The target was the phosphocarrier protein HPr from Streptomycetaceae.

Target sequence: MAETTVTIASPGGLRVRPASRIVQEAKGYVSDIRFLVDGKEASAKSLFSLQMLEMSHGKEIVIVANGHDEQTAVEAMAKLVESVVV

Starting nanobody, numbered sequentially along the chain: QLQLVESGGGLVQAGGSLRLSCTASGSTDEMGWFRQGPGKEREFVAYITGSGGSTYYADSVKGRFTISRDNAKNTLYLQMNSLKSEDTAVYYCAAEVGEDYVKNVWGKGTRVTVSS

Predicted starting complex, target first:
């Protein structure tokens, strides 16, 4: 299991379009990848599940990956989240 | 190639009701509704599992909207009650197909206008 925490810098948060990009990238990894926000969790591979998280500007996301590529997966997800600027 | 076609949009007075339908050209996994109001970004409304056993709603519509599906007809529904002017939007049906699908499939949308 690998874990990292990232703060949402995007002023508009991670709404439908950024969440769709997260899902697309996450599906490239074998590991199970989860986002945790305010005590709720969702699979990073499900756009619908991610909509249940309040991923607004300034919120912290705990990214957890479990599997063969877990370390690479958490690093890639954190970088992707930090790259969103909308 | 899966296709989604929405229908049931229209003009309705505040406090009124509408039922949206979305017919899929084949079997789907999870299905849901998103909407985009004038000058706003697309936002989540509701989704339902492939079995239809679990439903999930955005806080802004909870208690007013009901999502359901008829898998025999490949059709998704959104019953919208107690409509408000802020519900005015183009409503989009979306579906997720298999774990290997890299993007959701989207419909073209149906317009809902709620007049005060």
């Amino acid at each position: 299991m690998a874990e990292t925490t990232v703060t949402i810098a995007s002023p508009g948060g991670l709404r439908v379009r950024p969440a769709s990009r997260i899902v697309q990238e996450a599906k490239g990894y074998v590991s199970d990848i989860r986002f945790l926000v305010d005590g709720k969790e969702a699979s990073a591979k499900s756009l619908f599940s991610l909509q249940m998280l309040e991923m607004s500007h300034g919120k912290e996301i705990v990214i957890v990956a479990n599997g063969h590529d877990e370390q690479t997966a958490v690093e890639a997800m954190a970088k992707l989240v930090e790259s969103v600027v909308v | 190639q899966l296709q989604l076609v929405e229908s049931g949009g229209g003009l309705v007075q505040a406090g009124g009701s509408l039922r949206l339908s979305c017919t899929a050209s084949g079997s789907t996994d999870e299905m849901g509704w998103f909407r985009q109001g004038p000058g706003k970004e697309r936002e989540f409304v509701a989704y339902i599992t492939g079995s239809g056993g679990s439903t999930y709603y955005a806080d802004s519509v909870k208690g007013r909207f009901t999502i359901s599906r008829d898998n025999a007809k490949n059709t998704l529904y959104l019953q919208m009650n107690s409509l408000k002017s802020e519900d005015t939007a183009v409503y989009y049906c979306a579906a997720e197909v298999g774990e290997d699908y890299v993007k959701n499939v989207w419909g073209k949308g149906t317009r809902v206008t709620v007049s005060s």

All structures and binding outcomes described here were computed, and none was measured.

## Trial 1

The variant combining glutamate 30 to aspartate, tyrosine 47 to asparagine, tyrosine 101 to glutamate and valine 102 to alanine was predicted to be a weaker binder than the starting design. Binder Glu30 and Tyr47 had rested against target Phe48, Tyr47 also against Met52, and the Tyr101 backbone had hydrogen-bonded to target Lys27. The variant could not be placed reliably, and no single swap could be blamed. The starting sequence remained the working design.

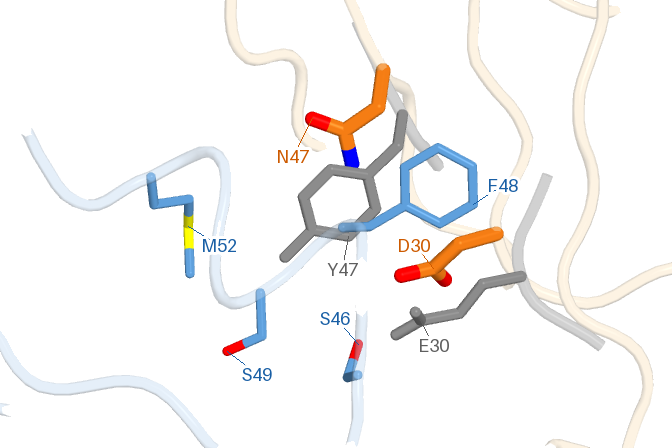
Tyrosine 47 to asparagine and glutamate 30 to aspartate, with old side chains gray, new ones orange, and target Ser46, Phe48, Ser49 and Met52 blue. These views use one predicted model apiece and draw its polar contacts as dashes; only those that persist from model to model count as bonds in the text.

## Trial 2

The computed verdict on tyrosine 56 to tryptophan, beside the binder's second loop, was greatly reduced binding. Tyr56 had lain against target Met52. The larger ring may have fitted poorly there, but no dependable pose was available to confirm this. The swap was dropped.

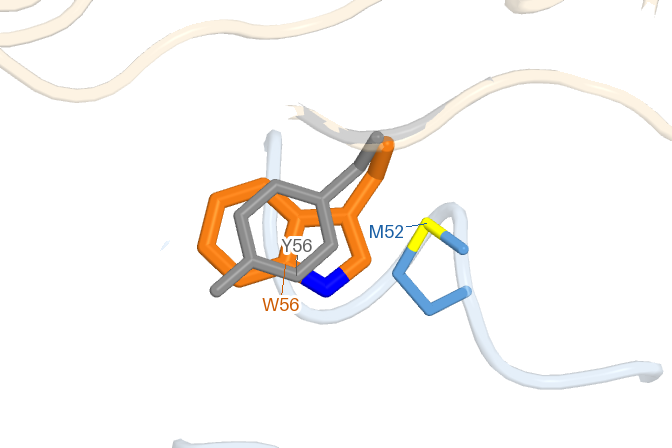
Tyrosine 56 to tryptophan near target Met52, with the variant overlaid on the earlier pose.

## Trial 3

The variant carrying methionine 31 to phenylalanine, glycine 32 to methionine, alanine 94 to phenylalanine and alanine 95 to isoleucine showed greatly reduced predicted binding. The first three positions had only grazed target Phe48, and binder Ala95 had no stable contact. Added bulk may have crowded the space for Phe48 or disturbed the nanobody's fold, although the variant's placement was uncertain. None of the swaps was kept.

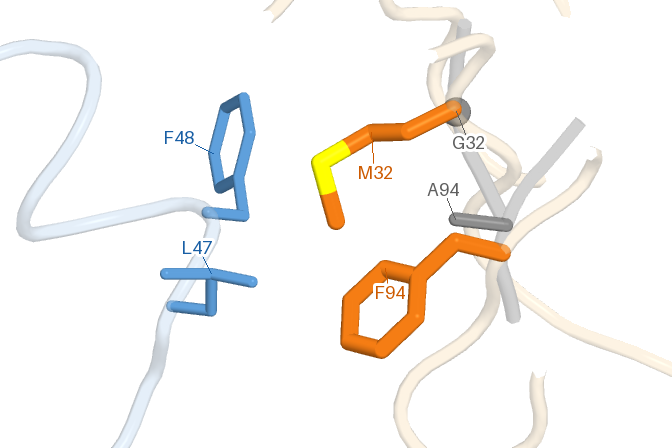
Glycine 32 to methionine and alanine 94 to phenylalanine, with target Leu47 and Phe48.

## Trial 4

Binding was modelled for alanine 95 to leucine, glutamate 96 to alanine, glycine 98 to asparagine and tyrosine 101 to arginine, which together weakened it. In this third binding loop, Glu96 had pressed against target Phe48, while Gly98 and Tyr101 had reached target Lys27. No reliable pose emerged to show what had changed, and the set was discarded.

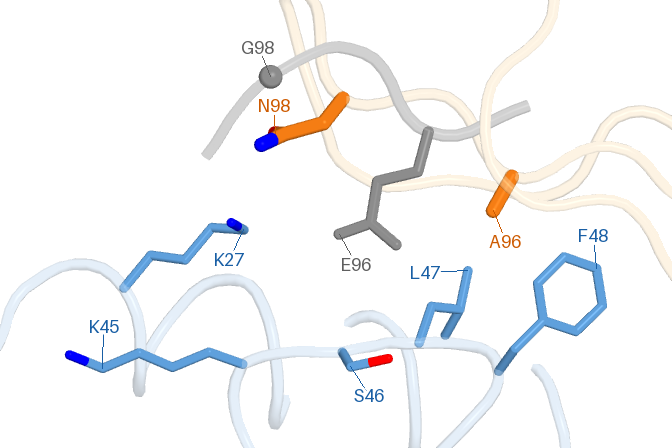
Glutamate 96 to alanine and glycine 98 to asparagine, with target Lys27 and Lys45 through Phe48.

## Trial 5

The variant with glutamate 30 to asparagine, glutamate 96 to aspartate, glycine 98 to tyrosine and valine 102 to threonine was predicted to be a far weaker binder than the working design. Both binder glutamates had contacted target Phe48, so shortening them may have uncovered its ring. With four swaps and no trustworthy pose, this remained an inference. The working design was unchanged.

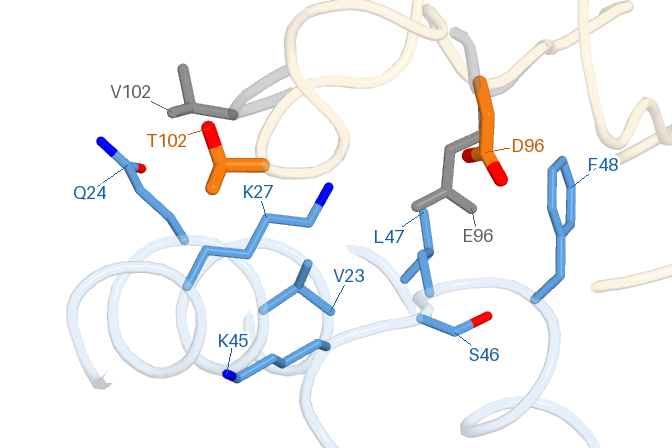
Valine 102 to threonine and glutamate 96 to aspartate, overlaid on the earlier pose near target Gln24, Lys27 and Phe48.

## Trial 6

The computed verdict on threonine 49 to serine, in the second loop, was essentially unchanged binding. Neither side chain held a contact with the target. Elsewhere, hydrogen bonds to target Ser46 and Lys27 appeared, while binder Phe44 lost contact with target Met52. The working design kept its threonine.

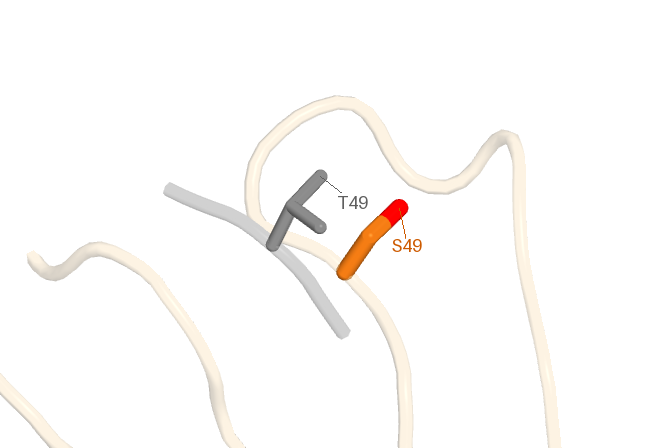
Threonine 49 to serine, with no target residue near enough to draw.

## Trial 7

The lysine 103 to threonine variant showed improved predicted binding. Neither residue engaged the target steadily, suggesting an indirect effect through the third loop's shape or charge. Binder Glu96 settled against target Ser46 and gained hydrogen bonds to it and to the Phe48 backbone, while binder Tyr101 lost its bond to target Lys27. This variant became the working design.

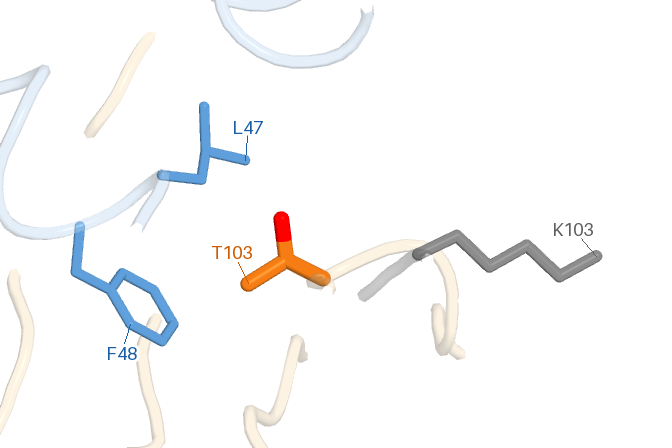
Lysine 103 to threonine, with target Leu47 and Phe48.

## Trial 8

Binding was modelled for asparagine 104 to isoleucine, late in the third loop, and the swap hurt it. Asn104 had no persistent contact in the working design, whereas isoleucine leaned on target Leu47 and Phe48. However, packing was lost between binder Phe34 and target Leu47, and between binder Glu96 and target Ser46. The new contacts may have displaced more useful ones, and the swap was dropped.

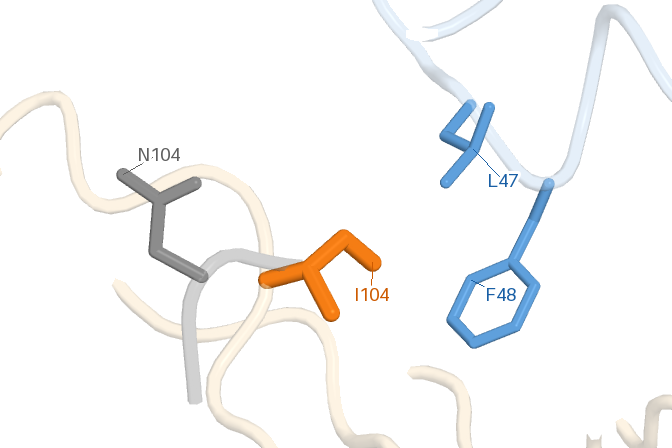
Asparagine 104 to isoleucine near target Leu47 and Phe48, with the old binder overlaid on the new pose.

## Trial 9

The variant combining glutamate 99 to arginine, aspartate 100 to arginine, tyrosine 101 to asparagine and asparagine 104 to aspartate was predicted to be a stronger binder than the working design. Binder positions 99 to 101 gave up a backbone hydrogen bond and glancing contacts with target Lys27, which instead formed a salt bridge with Asp104. That charge pairing plausibly contributed, but no swap was tested alone against the same working design. All four were carried forward.

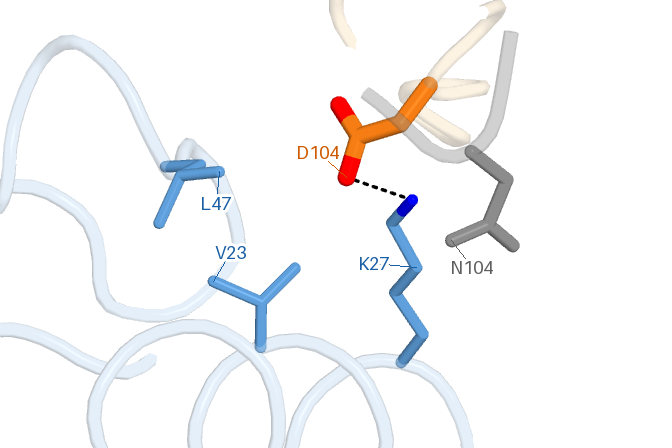
Asparagine 104 to aspartate near target Val23, Lys27 and Leu47, with the old binder overlaid on the new pose.

## Trial 10

The computed verdict on aspartate 104 to arginine was greatly reduced binding. The salt bridge to target Lys27 gave way to contact with Leu47, and a new bridge between binder Glu41 and target Arg17 did not compensate. A positive charge near Lys27 was probably unfavorable. Asp104 was retained.

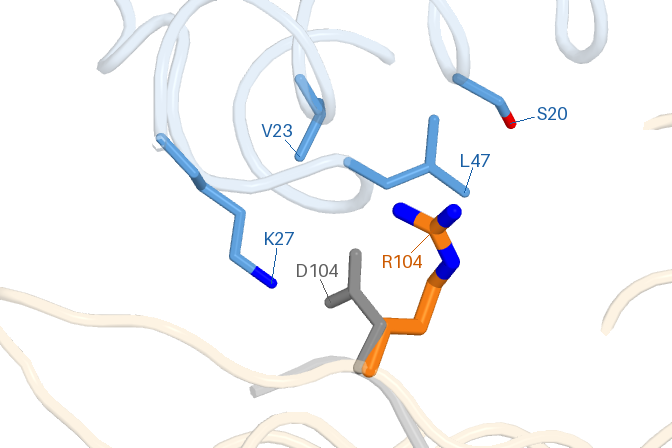
Aspartate 104 to arginine, with target Ser20, Val23, Lys27 and Leu47.

## Trial 11

The aspartate 104 to glutamate variant showed about the same predicted binding as the working design. Like arginine, glutamate lay against target Leu47 without bridging to Lys27. This suggested that negative charge here mattered more than that particular salt bridge. The swap was not adopted.

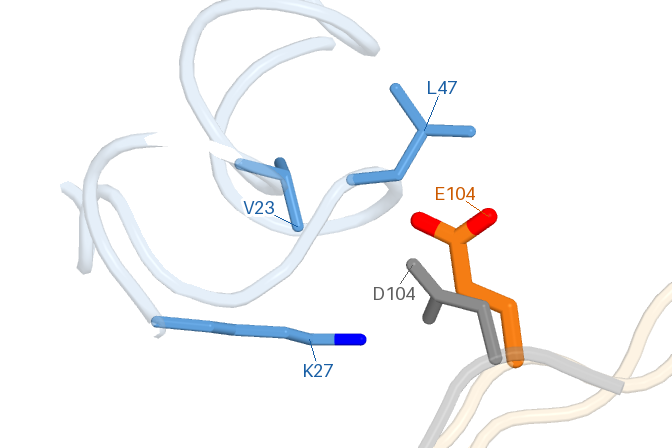
Aspartate 104 to glutamate, with target Val23, Lys27 and Leu47.

## Trial 12

Binding was modelled for aspartate 104 to leucine, which reduced it. Leucine traded the salt bridge for nonpolar contacts with target Val16, Leu47 and Phe48, and the binder moved. New contacts included a bridge from binder Asp59 to target Lys40, but binder Phe34 left Val16 and Leu47, and binder Glu96 lost its hydrogen bond to target Ser46. Like isoleucine, leucine appeared to compete with existing packing. Asp104 stayed.

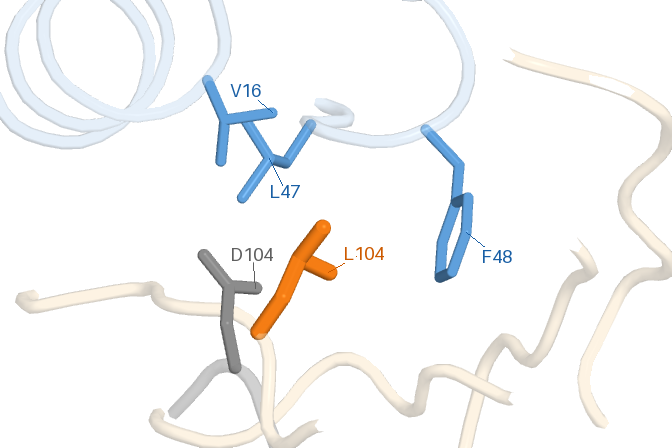
Aspartate 104 to leucine near target Val16, Leu47 and Phe48, with the old binder overlaid on the new pose.

## Trial 13

The glutamate 30 to valine variant was predicted to be a weaker binder than the working design. Both side chains at this first-loop position met target Phe48, so the local contact did not explain the result. Farther away, the backbone of binder Val102 lost its hydrogen bond to target Lys27. Glu30 was kept.

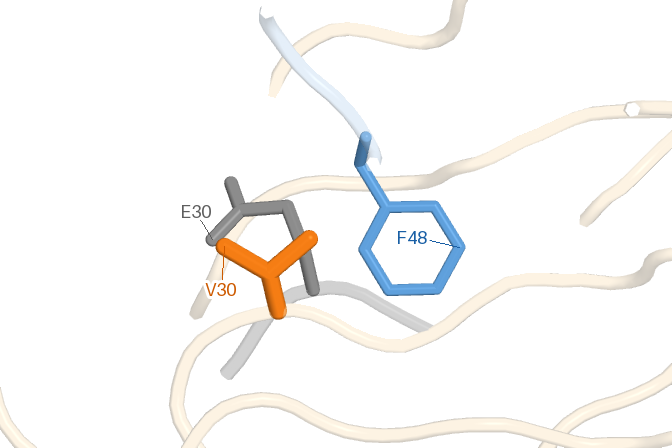
Glutamate 30 to valine, with target Phe48.

## Trial 14

The computed verdict on tyrosine 56 to tryptophan, now in the updated working design, was reduced binding. Tryptophan preserved the contact with target Met52, but binder Glu96 lost its hydrogen bond to the target's Phe48 backbone. The larger ring may have disturbed the fit, consistent with trial 2. Tyr56 remained.

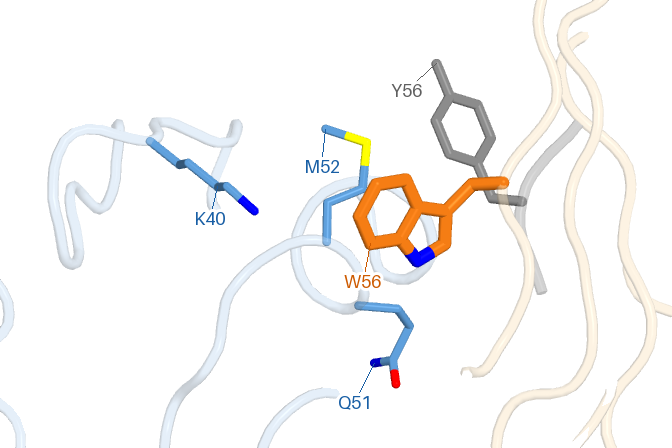
Tyrosine 56 to tryptophan, with target Lys40, Gln51 and Met52.

## Trial 15

The valine 102 to tyrosine variant showed essentially unchanged predicted binding. Tyrosine lost valine's packing against target Lys27 but kept the backbone hydrogen bond to it. Such a bond needs no particular side chain, which may explain the tolerance. The working design kept Val102.

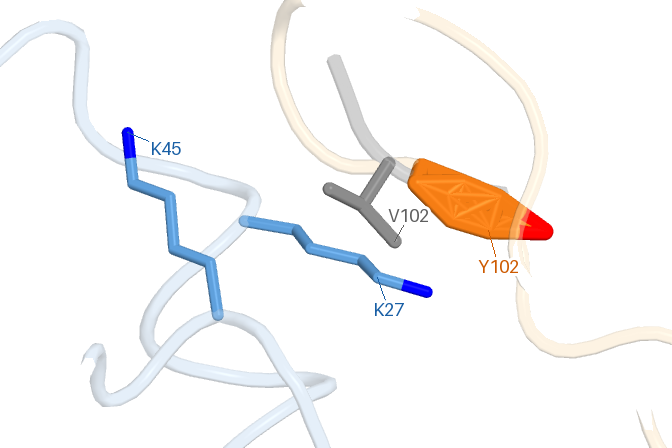
Valine 102 to tyrosine, with target Lys27 and Lys45.

## Trial 16

Binding was modelled for glutamate 96 to proline, which improved it. Proline stayed against target Phe48 but gave up glutamate's hydrogen bonds to Ser46 and the Leu47 and Phe48 backbone. The binder repositioned: its Glu41 formed a salt bridge with target Arg17, and its Glu30 reached target Met52. Binder Phe44 and Tyr56 left Met52, and Phe34 left target Val16. Proline's rigid ring may have favored a loop shape suited to this arrangement. The swap was kept.

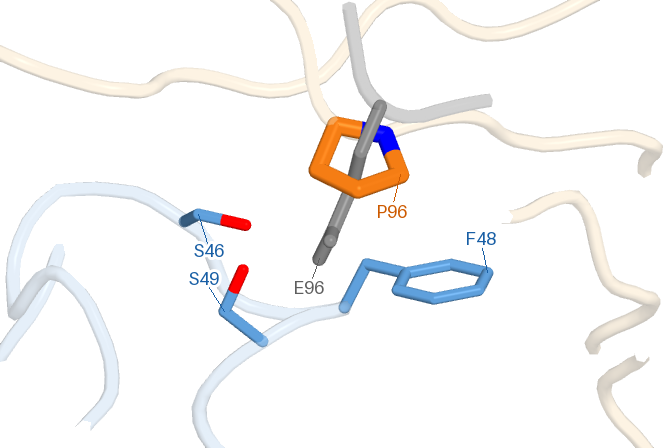
Glutamate 96 to proline near target Ser46, Phe48 and Ser49, with the old binder overlaid on the new pose.

## The final design

The trial 16 variant was the best overall, with far better predicted binding than the start. It carried Pro96, Arg99, Arg100, Asn101, Thr103 and Asp104, and its interface was modelled with moderate confidence.

Final sequence: QLQLVESGGGLVQAGGSLRLSCTASGSTDEMGWFRQGPGKEREFVAYITGSGGSTYYADSVKGRFTISRDNAKNTLYLQMNSLKSEDTAVYYCAAPVGRRNVTDVWGKGTRVTVSS

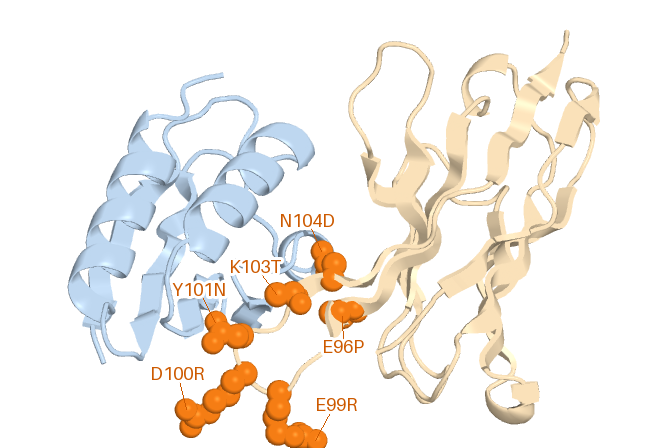
The final complex, with the target pale blue, the binder pale orange and side chains that differ from the start as orange spheres.

The predictions favored a binder that surrounded the target's helical patch of Leu47, Phe48, Gln51 and Met52. Aromatic binder residues Phe34, Phe44, Tyr47 and Trp106 covered this largely nonpolar surface, although none was varied alone. Beside target Phe48, glutamate was preferred to valine at binder position 30, and proline to glutamate at 96.

Around that patch, the models favored polar partners, most clearly an acidic side chain at binder position 104. In the final pose, Asp104 no longer bridged to target Lys27 and instead made the hydrogen bonds to Ser46 and the Leu47 and Phe48 backbone that Glu96 had supplied. Binder Asn101 hydrogen-bonded to target Val30, Asp32 and Lys45, the Val102 backbone to target Ser43, and Glu41 paired with target Arg17. Threonine was preferred to lysine at binder position 103.

The predictions disfavored arginine, leucine or isoleucine at binder position 104, tryptophan at 56, and combined enlargement of positions 31, 32, 94 and 95.